Substitutions in a nanobody designed against a cyanobacterial CIA30 domain protein

The target is an NADH:ubiquinone oxidoreductase intermediate-associated protein 30 domain-containing protein from Cyanophyceae, and the sequence used may represent one domain of it. The site comprises stretches of β-strand and nearby loops, with hydrophobic and charged side chains close together. The binder is a nanobody (VHH) of 112 residues. All structures and binding outcomes here are computed predictions, with no affinity measurements to support them.

Target sequence: MIKKLVVAGIFLTLINSTEASAENSNFEDPKQALLTIEAPWVVKTDKTERPSVGSSEATFLEAGNTLQFQGELAAISGNEGLVGFAFIETPVFLDLTRYKYIEFYAKSQDPKVVYTLKIKDDQEEQSTGILTFEQEFVVGTEWTRVKLPVSHFQPKIRGKLANTFELHLSQVRSLSFQINRSNQEVGSPIPLEFALDISSKVYLTNQD

Starting nanobody sequence: EVQLVESGGGLVQAGGSLRLSCVASGIDSGLIFMAWYRQPPGNERDWVATIWNDNIFYADSVKGRFTVSRDNAKNTLYLQMNSLEPEDTATYYCWDHLRRIWGQGTLVTVSS

The two are predicted to dock like this:
Amino acid sequence: MIKKLVVAGIFLTLINSTEASAENSNFEDPKQALLTIEAPWVVKTDKTERPSVGSSEATFLEAGNTLQFQGELAAISGNEGLVGFAFIETPVFLDLTRYKYIEFYAKSQDPKVVYTLKIKDDQEEQSTGILTFEQEFVVGTEWTRVKLPVSHFQPKIRGKLANTFELHLSQVRSLSFQINRSNQEVGSPIPLEFALDISSKVYLTNQD
Amino acid sequence: EVQLVESGGGLVQAGGSLRLSCVASGIDSGLIFMAWYRQPPGNERDWVATIWNDNIFYADSVKGRFTVSRDNAKNTLYLQMNSLEPEDTATYYCWDHLRRIWGQGTLVTVSS
């Protein structure tokens, strides 16, 4: 498990893609930029965040070009929204205003399991970190390209839609891959095992 | 206000085919993230297939026999079921992941 102290906010997390032909003096709108994540990922669960009620477990390992995120979410038993979650999170300093999509590759041990790309912007300090902007995705057991429209992030507070907030696209401050028991179909009486492999390369793109 | 209505279920002989429809009303963004589930009599609900954007995933038990498709102009999700087996007998439900709603289900009975 990675427990490194993170010098958040100092590292640059956006790099222009090798597919972009832009030059410094003759910049063109790049079709693709590689997001380089230099800060460590931190793994969190309901057990770490709400230890009095949480019992979910997760591990994280960065192996070569793969982020390995796996564990077991506790069964939901009346604490929906408060327990049954895990995520890996890294600080970023990202401006999405020039891009239409976030793209990455991922694979899952179970294609019916729903995952979330979660971001926070500069409003997180005022919201004490509870305001998030989220999109759900699924992937197969083989590497699958995930292409998420930047315009489709939904504002959430404690899992509930918070439409009075708008994403500050130029001020993105964290990137998370998350799994929530509540985003799966309800009624499972057993814990949910999950395993998600994510490519360490994340791209910002404009290609429809 | 959004509703999902399944149809196309019925009695069919083993080896036969059925096409189920799930018509969505009150939506304005298309059928982006949908799934089929089934509940055999006396058993828990089982996942059948998921469509997310242009990706379609199937449970191993139906892969190669069932095909999901959609027609966004008609706001309809389809499940084409071929080579049906008695074990496919179940009430079939469609699920809208984005809106967290279920349809009411349509019964499929496969007789041997």
């Amino acid at each position: 498990m990675i427990k490194k102290l993170v010098v958040a906010g100092i590292f640059l997390t956006l790099i222009n893609s090798t597919e972009a032909s832009a030059e410094n003096s003759n910049f063109e709108d790049p079709k693709q930029a590689l997001l380089t994540i230099e800060a460590p990922w931190v793994v969190k669960t309901d057990k770490t965040e709400r230890p009095s009620v949480g019992s979910s477990e997760a591990t994280f390992l960065e192996a070569g070009n793969t982020l390995q995120f796996q564990g077991e979410l506790a069964a939901i038993s009346g604490n929906e929204g408060l327990v049954g979650f895990a995520f890996i999170e890294t600080p970023v300093f990202l401006d999405l205003t020039r891009y239409k999509y976030i793209e990455f590759y991922a694979k899952s041990q179970d294609p019916k399991v729903v995952y979330t790309l979660k971001i926070k912007d500069d409003q997180e300090e005022q919201s004490t970190g509870i305001l998030t902007f989220e999109q759900e995705f699924v992937v197969g057991t083989e590497w699958t390209r995930v292409k998420l429209p930047v315009s489709h992030f939904q504002p959430k507070i404690r899992g509930k839609l918070a439409n009075t907030f708008e994403l500050h696209l130029s001020q993105v401050r964290s990137l998370s891959f998350q799994i929530n028991r509540s985003n799966q179909e309800v009624g499972s009486p057993i814990p949910l095992e999950f395993a998600l492999d994510i490519s360490s390369k994340v791209y910002l793109t404009n290609q429809d | 206000e959004v509703q999902l209505v399944e149809s196309g279920g019925g009695l069919v002989q083993a080896g036969g085919s059925l096409r189920l429809s799930c018509v969505a009303s009150g939506i304005d963004s298309g059928l982006i993230f949908m799934a089929w589930y089934r509940q055999p009599p006396g058993n828990e609900r089982d996942w059948v297939a998921t469509i997310w954007n242009d990706n379609i995933f199937y449970a191993d038990s139906v892969k190669g026999r069932f095909t999901v498709s959609r027609d966004n102009a008609k706001n309809t999700l389809y499940l084409q079921m071929n080579s049906l087996e008695p074990e496919d007998t179940a009430t079939y439900y469609c699920w809208d992941h984005l809106r967290r709603i279920w349809g009411q289900g349509t019964l499929v009975t496969v007789s041997s």

Residues are numbered sequentially along each chain, not by an antibody scheme. In the starting model, nanobody F33 in CDR1 rests on target E136 and V138. In CDR2, W52 lies against target F137, V138, V146 and L148, while F57 covers target P111 and the V138–G140 loop. R100 in CDR3 forms a salt bridge with target E136 and a hydrogen bond to target N183. From the framework, W47 meets target P111 and K112, and Y37 and W102 meet target E185.

Each candidate is built on the running best, initially the starting design, and compared with it. All substitutions are in the nanobody.

1. N55Q and F57S, both in CDR2, are together predicted to diminish binding. The F57 ring spans target P111, V138, V139 and G140, whereas serine retains only P111. Q55 grazes the uncovered loop and target T144, much as N55 grazed T144 and R145, and R100 gains packing against target N183. Loss of aromatic cover is a plausible cause, although the two substitutions cannot be separated here.

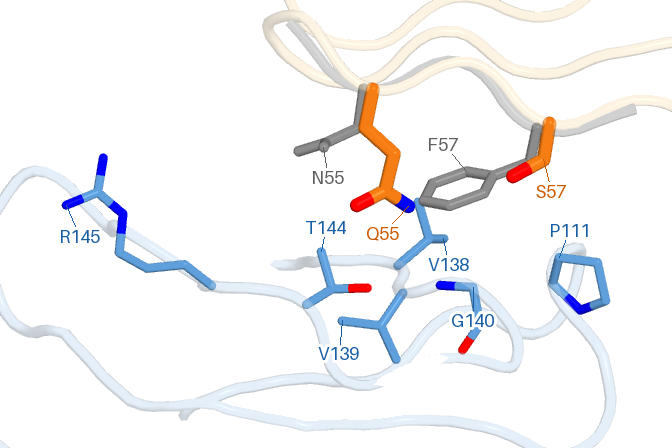
N55Q and F57S near target P111, V138–G140, T144 and R145, with old side chains in gray, new ones in orange and target residues in blue. These views use one predicted model apiece and draw its polar contacts as dashes; the text follows the consensus of the predictions, so the two can differ.

2. With F33I in CDR1 and N55D in CDR2, the candidate is expected to be a weaker binder. I33 keeps target E136 and V138 and adds V114, while D55 only brushes target T144. Elsewhere, T50 settles against target V138, and H97 and R100 form hydrogen bonds to the target backbone at N183 and S182, respectively. These gains do not explain the result, but they show that added contacts need not mean better predicted binding.

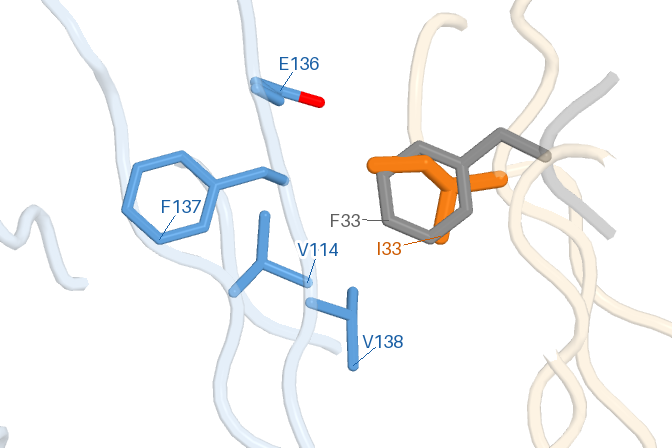
F33I beside target V114, E136, F137 and V138.

3. N55S alone leaves predicted binding essentially unchanged. This CDR2 asparagine has only glancing contact with target T144 and R145, and the shorter serine makes no consistent contact. Position 55 therefore appears to contribute little in this background. The starting design remains the running best.

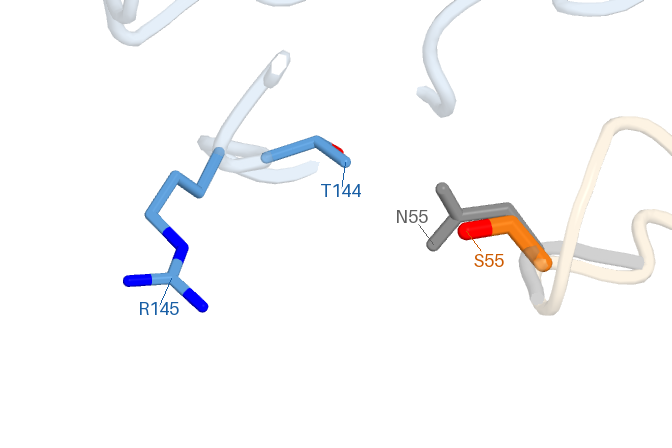
N55S near target T144 and R145.

4. T50M, in CDR2, is predicted to impair binding. Threonine scarcely reaches target V138, whereas methionine presses against both V138 and K112. The long, flexible side chain may crowd this part of the interface or be costly to hold in place, although the contacts alone reveal no defect.

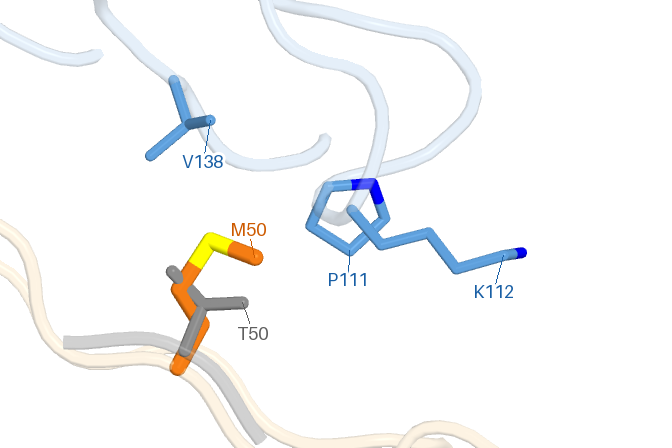
T50M with target P111, K112 and V138.

5. H97Y, in CDR3, is expected to hurt binding. Histidine lightly touches target V114, E136 and N183. Tyrosine makes firmer contact with V114 but no longer engages the two polar residues. A larger aromatic ring may be a poor match for a spot bordered by a carboxylate and an amide.

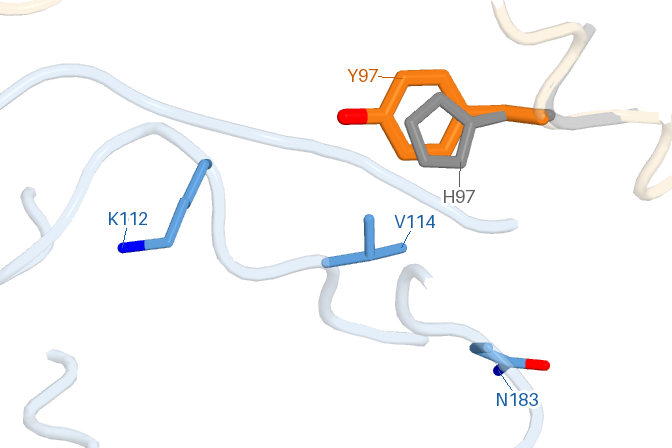
H97Y with target K112, V114 and N183.

6. When W52F and F57V are combined in CDR2, predicted binding is reduced. F52 retains target F137 and L148 but gives up V138 and V146, and V57 reaches only target P111. F33 gains target F137, and N55 forms a hydrogen bond to the backbone of target R145. With both side chains smaller, cover over the V138–G140 loop is lost, which may outweigh those gains.

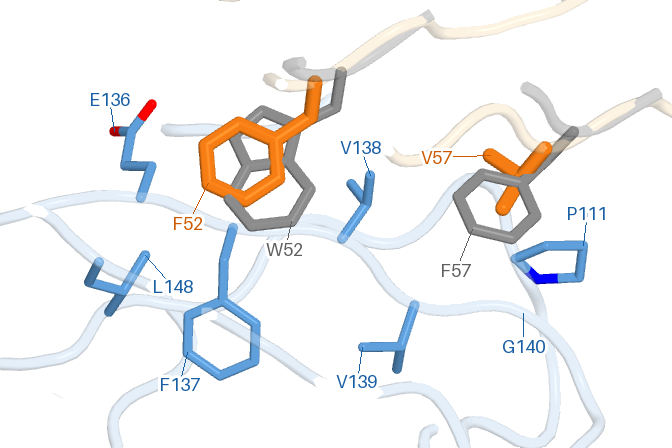
W52F and F57V with target P111, E136–G140 and L148.

7. W52H on its own is predicted to boost binding by a large margin. Tryptophan lies across target F137, V138, V146 and L148. Histidine keeps F137 and adds a hydrogen bond to the backbone of target E136. Around it, F33 gains target F137, and N55 now rests on target T144 and hydrogen bonds to the R145 backbone.

The compact, polar ring probably satisfies a backbone group on the strand while letting its neighbours sit closer. Similar gains at F33 and N55 appear in candidate 6, which lacks both the histidine and F57, so they are evidently not enough by themselves. W52H is carried forward in the new running best, where F57 also reaches target T144.

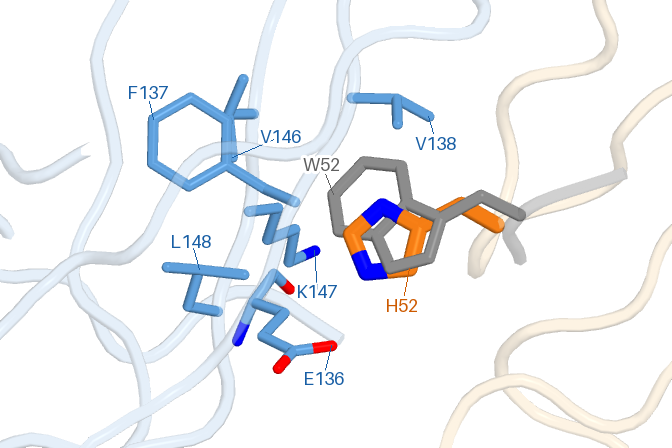
W52H with target E136–V138 and V146–L148.

8. The candidate carrying W95G, in CDR3, is expected to be a weaker binder. Neither residue has a lasting contact with the target, yet H52 loses its bond to the E136 backbone and leans on target V138. R100 also comes close to the like-charged target K156. The effect is presumably indirect: tryptophan may brace the binding loops, whereas glycine leaves a gap and a more flexible backbone.

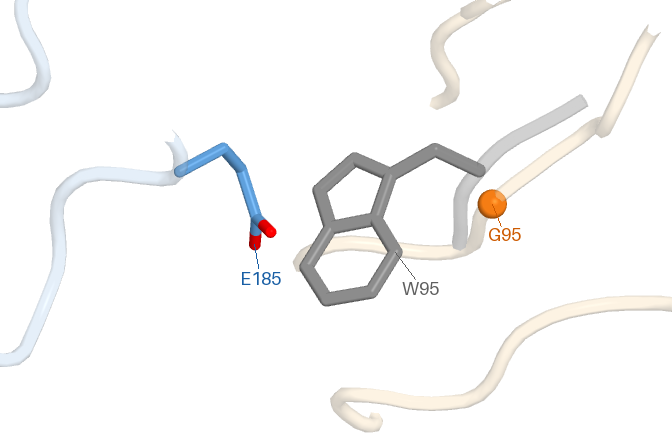
W95G with target E185.

9. F33V in CDR1 and R100E in CDR3 are jointly predicted to diminish binding. Valine keeps target E136 but loses F137 and V138. The charge reversal removes the salt bridge to target E136 and the hydrogen bond to N183, and E100 instead lies against target S182 and N183, hydrogen bonding to the serine. F57 also loses target T144.

In return, T50 gains target V138, while L98 meets target Q154 and bonds to E136 through its own backbone. These additions apparently fail to make up for the missing ring and charge pair, whose separate costs are unknown.

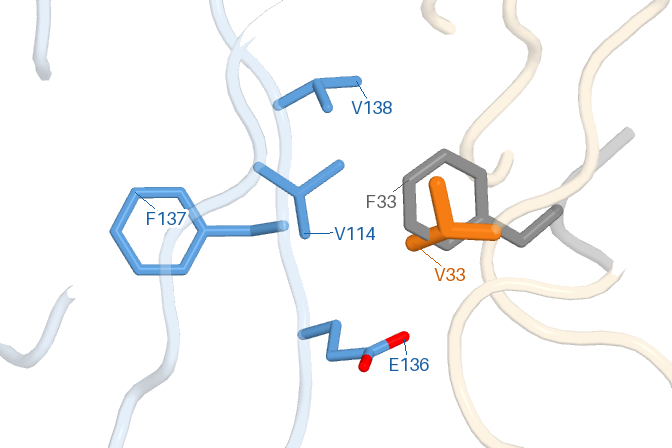
F33V beside target V114, E136, F137 and V138.

10. N53M with F57G, both in CDR2, is predicted to impair binding severely. In the running best, N53 hydrogen bonds to the backbone of target K147, and F57 covers target P111, V138–G140 and T144. The candidate cannot be placed reliably on the target, so no new contacts can be described. Stripping away the whole aromatic side chain is a likely contributor, but methionine may share the responsibility.

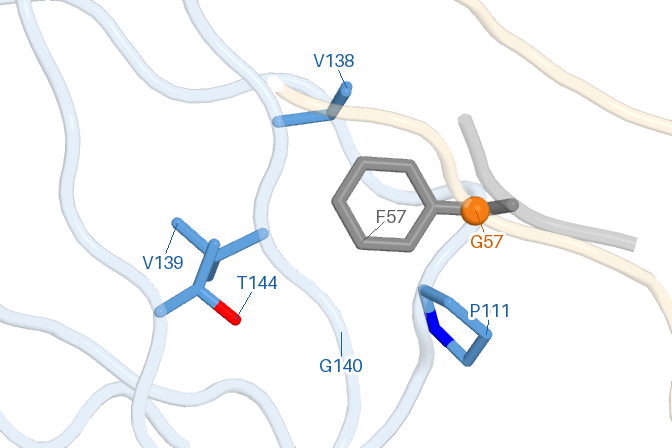
F57G with target P111, V138–G140 and T144.

11. With H97Q in CDR3, predicted binding is improved. Histidine makes only marginal contact with target V114 and E136, whereas glutamine hydrogen bonds to E136 and to the backbone of target N183. Its flexible amide can both donate and accept hydrogen bonds, and it seems to link these polar partners in a way that neither histidine nor the tyrosine of candidate 5 does. The running best now carries W52H and H97Q.

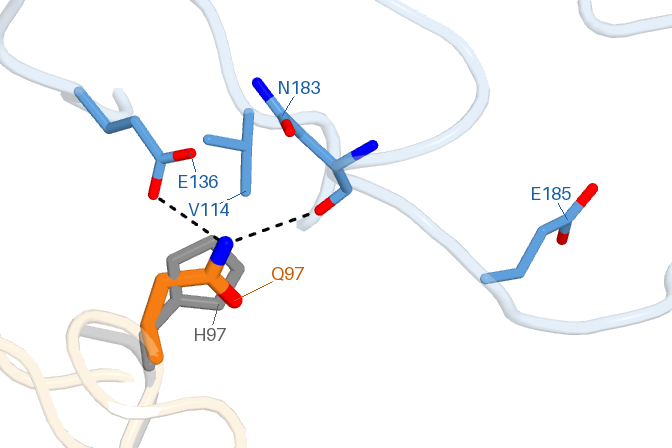
H97Q with target V114, E136, N183 and E185.

12. F33I in CDR1, paired with F57T in CDR2, is expected to hurt binding. Isoleucine preserves target E136, F137 and V138 but loses V114, which Q97 picks up. Threonine contacts target P111 and hydrogen bonds to its backbone, yet abandons V138–G140 and T144. T50 moves against target V138, and the H52 backbone bond shifts from target E136 to V138. A new polar link seems a poor exchange for the broad face of F57, although F33I may also contribute.

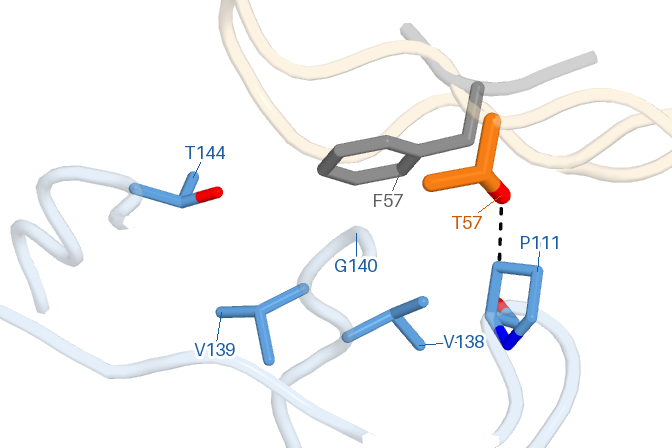
F57T with target P111, V138–G140 and T144.

13. Combining N55D and F57Q in CDR2 is expected to give a much weaker binder. D55 loses the hydrogen bond to the backbone of target R145 and keeps only a light touch on T144. Q57 still reaches target P111, V139 and G140, but not V138 or T144.

Aspartate lacks the donor group of asparagine, which could explain the missing bond, and glutamine offers less nonpolar surface than phenylalanine. The neutral result for N55S predates this bond in the running best, so position 55 may matter more now.

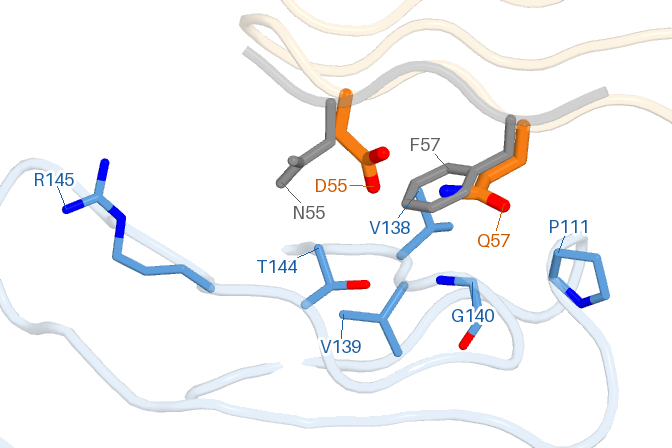
N55D and F57Q with target P111, V138–G140, T144 and R145.

14. T50V and N53Y, both in CDR2, are together predicted to improve binding. Valine replaces the threonine hydroxyl with a methyl group and turns a faint contact with target V138 into a snug one, without the length of the methionine in candidate 4. Tyrosine gives up the bond to the target K147 backbone, but lies against target L148, P149 and H152 and hydrogen bonds to H152.

Its ring suits the leucine and proline, and its hydroxyl suits the histidine. Neither substitution is tested alone, so the credit is shared, and both enter the running best.

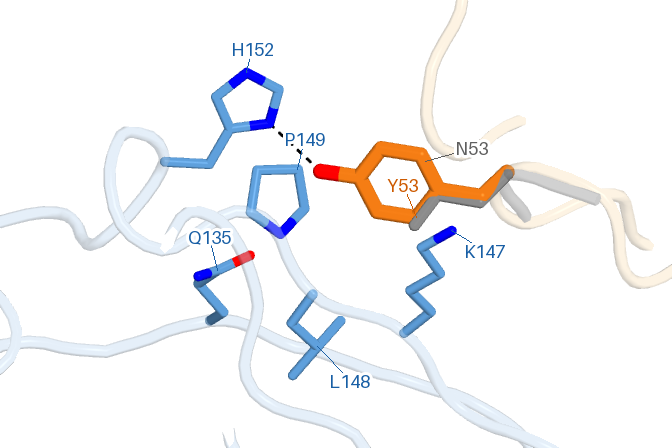
N53Y with target Q135, K147, L148, P149 and H152.

15. For F33Y in CDR1 with R100F in CDR3, predicted binding is reduced. Tyrosine retains the phenylalanine contacts with target V114, E136, F137 and V138. F100 rests on target N183 and Q184 but can form neither the salt bridge to E136 nor the hydrogen bond to N183. Q97 gains target V114, while V50 loses target V138. The missing arginine interactions offer the simplest explanation, though a cost from the added hydroxyl cannot be excluded.

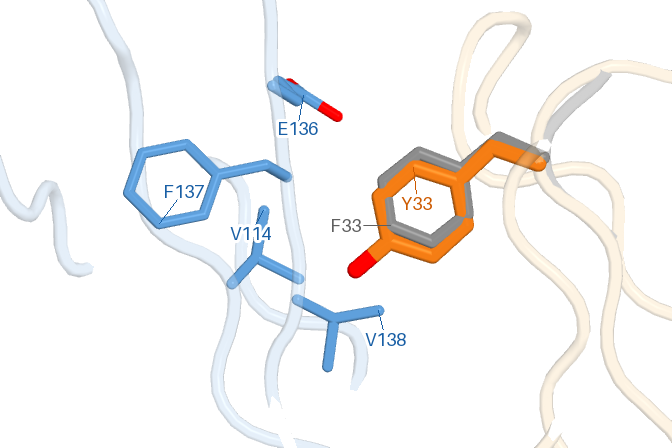
F33Y beside target V114, E136, F137 and V138.

The best design overall is candidate 14, which carries T50V, W52H, N53Y and H97Q. Its interface is modelled with confidence, and it is expected to be a far stronger binder than the starting design.

Final nanobody sequence: EVQLVESGGGLVQAGGSLRLSCVASGIDSGLIFMAWYRQPPGNERDWVAVIHYDNIFYADSVKGRFTVSRDNAKNTLYLQMNSLEPEDTATYYCWDQLRRIWGQGTLVTVSS

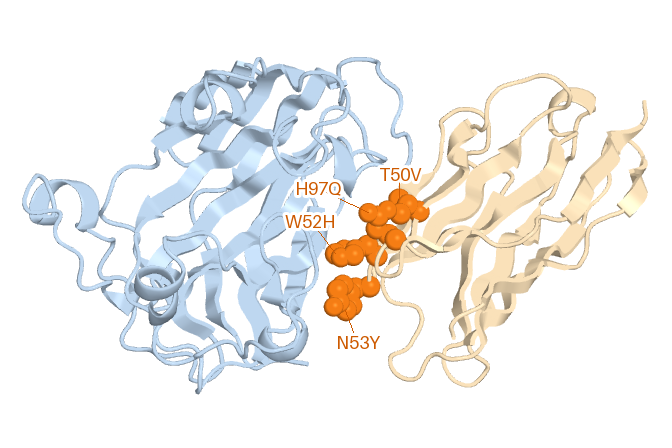
The final complex, with the target in pale blue, the nanobody in pale orange and the side chains that differ from the start as orange spheres.

The predictions favor a binder that combines hydrogen bonds to the target's strand backbone with well-fitted nonpolar cover. At nanobody position 52, they prefer a compact histidine that bonds to the E136 backbone, the largest gain traced to one substitution. They favor phenylalanine at 57 over target P111 and V138–G140, and at 33 over V114 and E136–V138. Every candidate replacing either ring fares worse, although each also carries a second substitution.

Around target E136 and N183, the preferred side chains are polar: glutamine at 97 and positively charged arginine at 100. Valine at 50, against target V138, and tyrosine at 53, against L148–H152, are favored as a pair. Asparagine at 55 supplies a bond to the target R145 backbone, and framework Y37, W47 and W102 maintain the contacts with target P111, K112 and E185.

The predictions argue against a long methionine at 50, tyrosine at 97 and glycine in place of W95, even though that tryptophan makes no stable contact with the target. With less certainty, they also disfavor small or polar residues at 57, aspartate at 55 and loss of the positive charge at 100.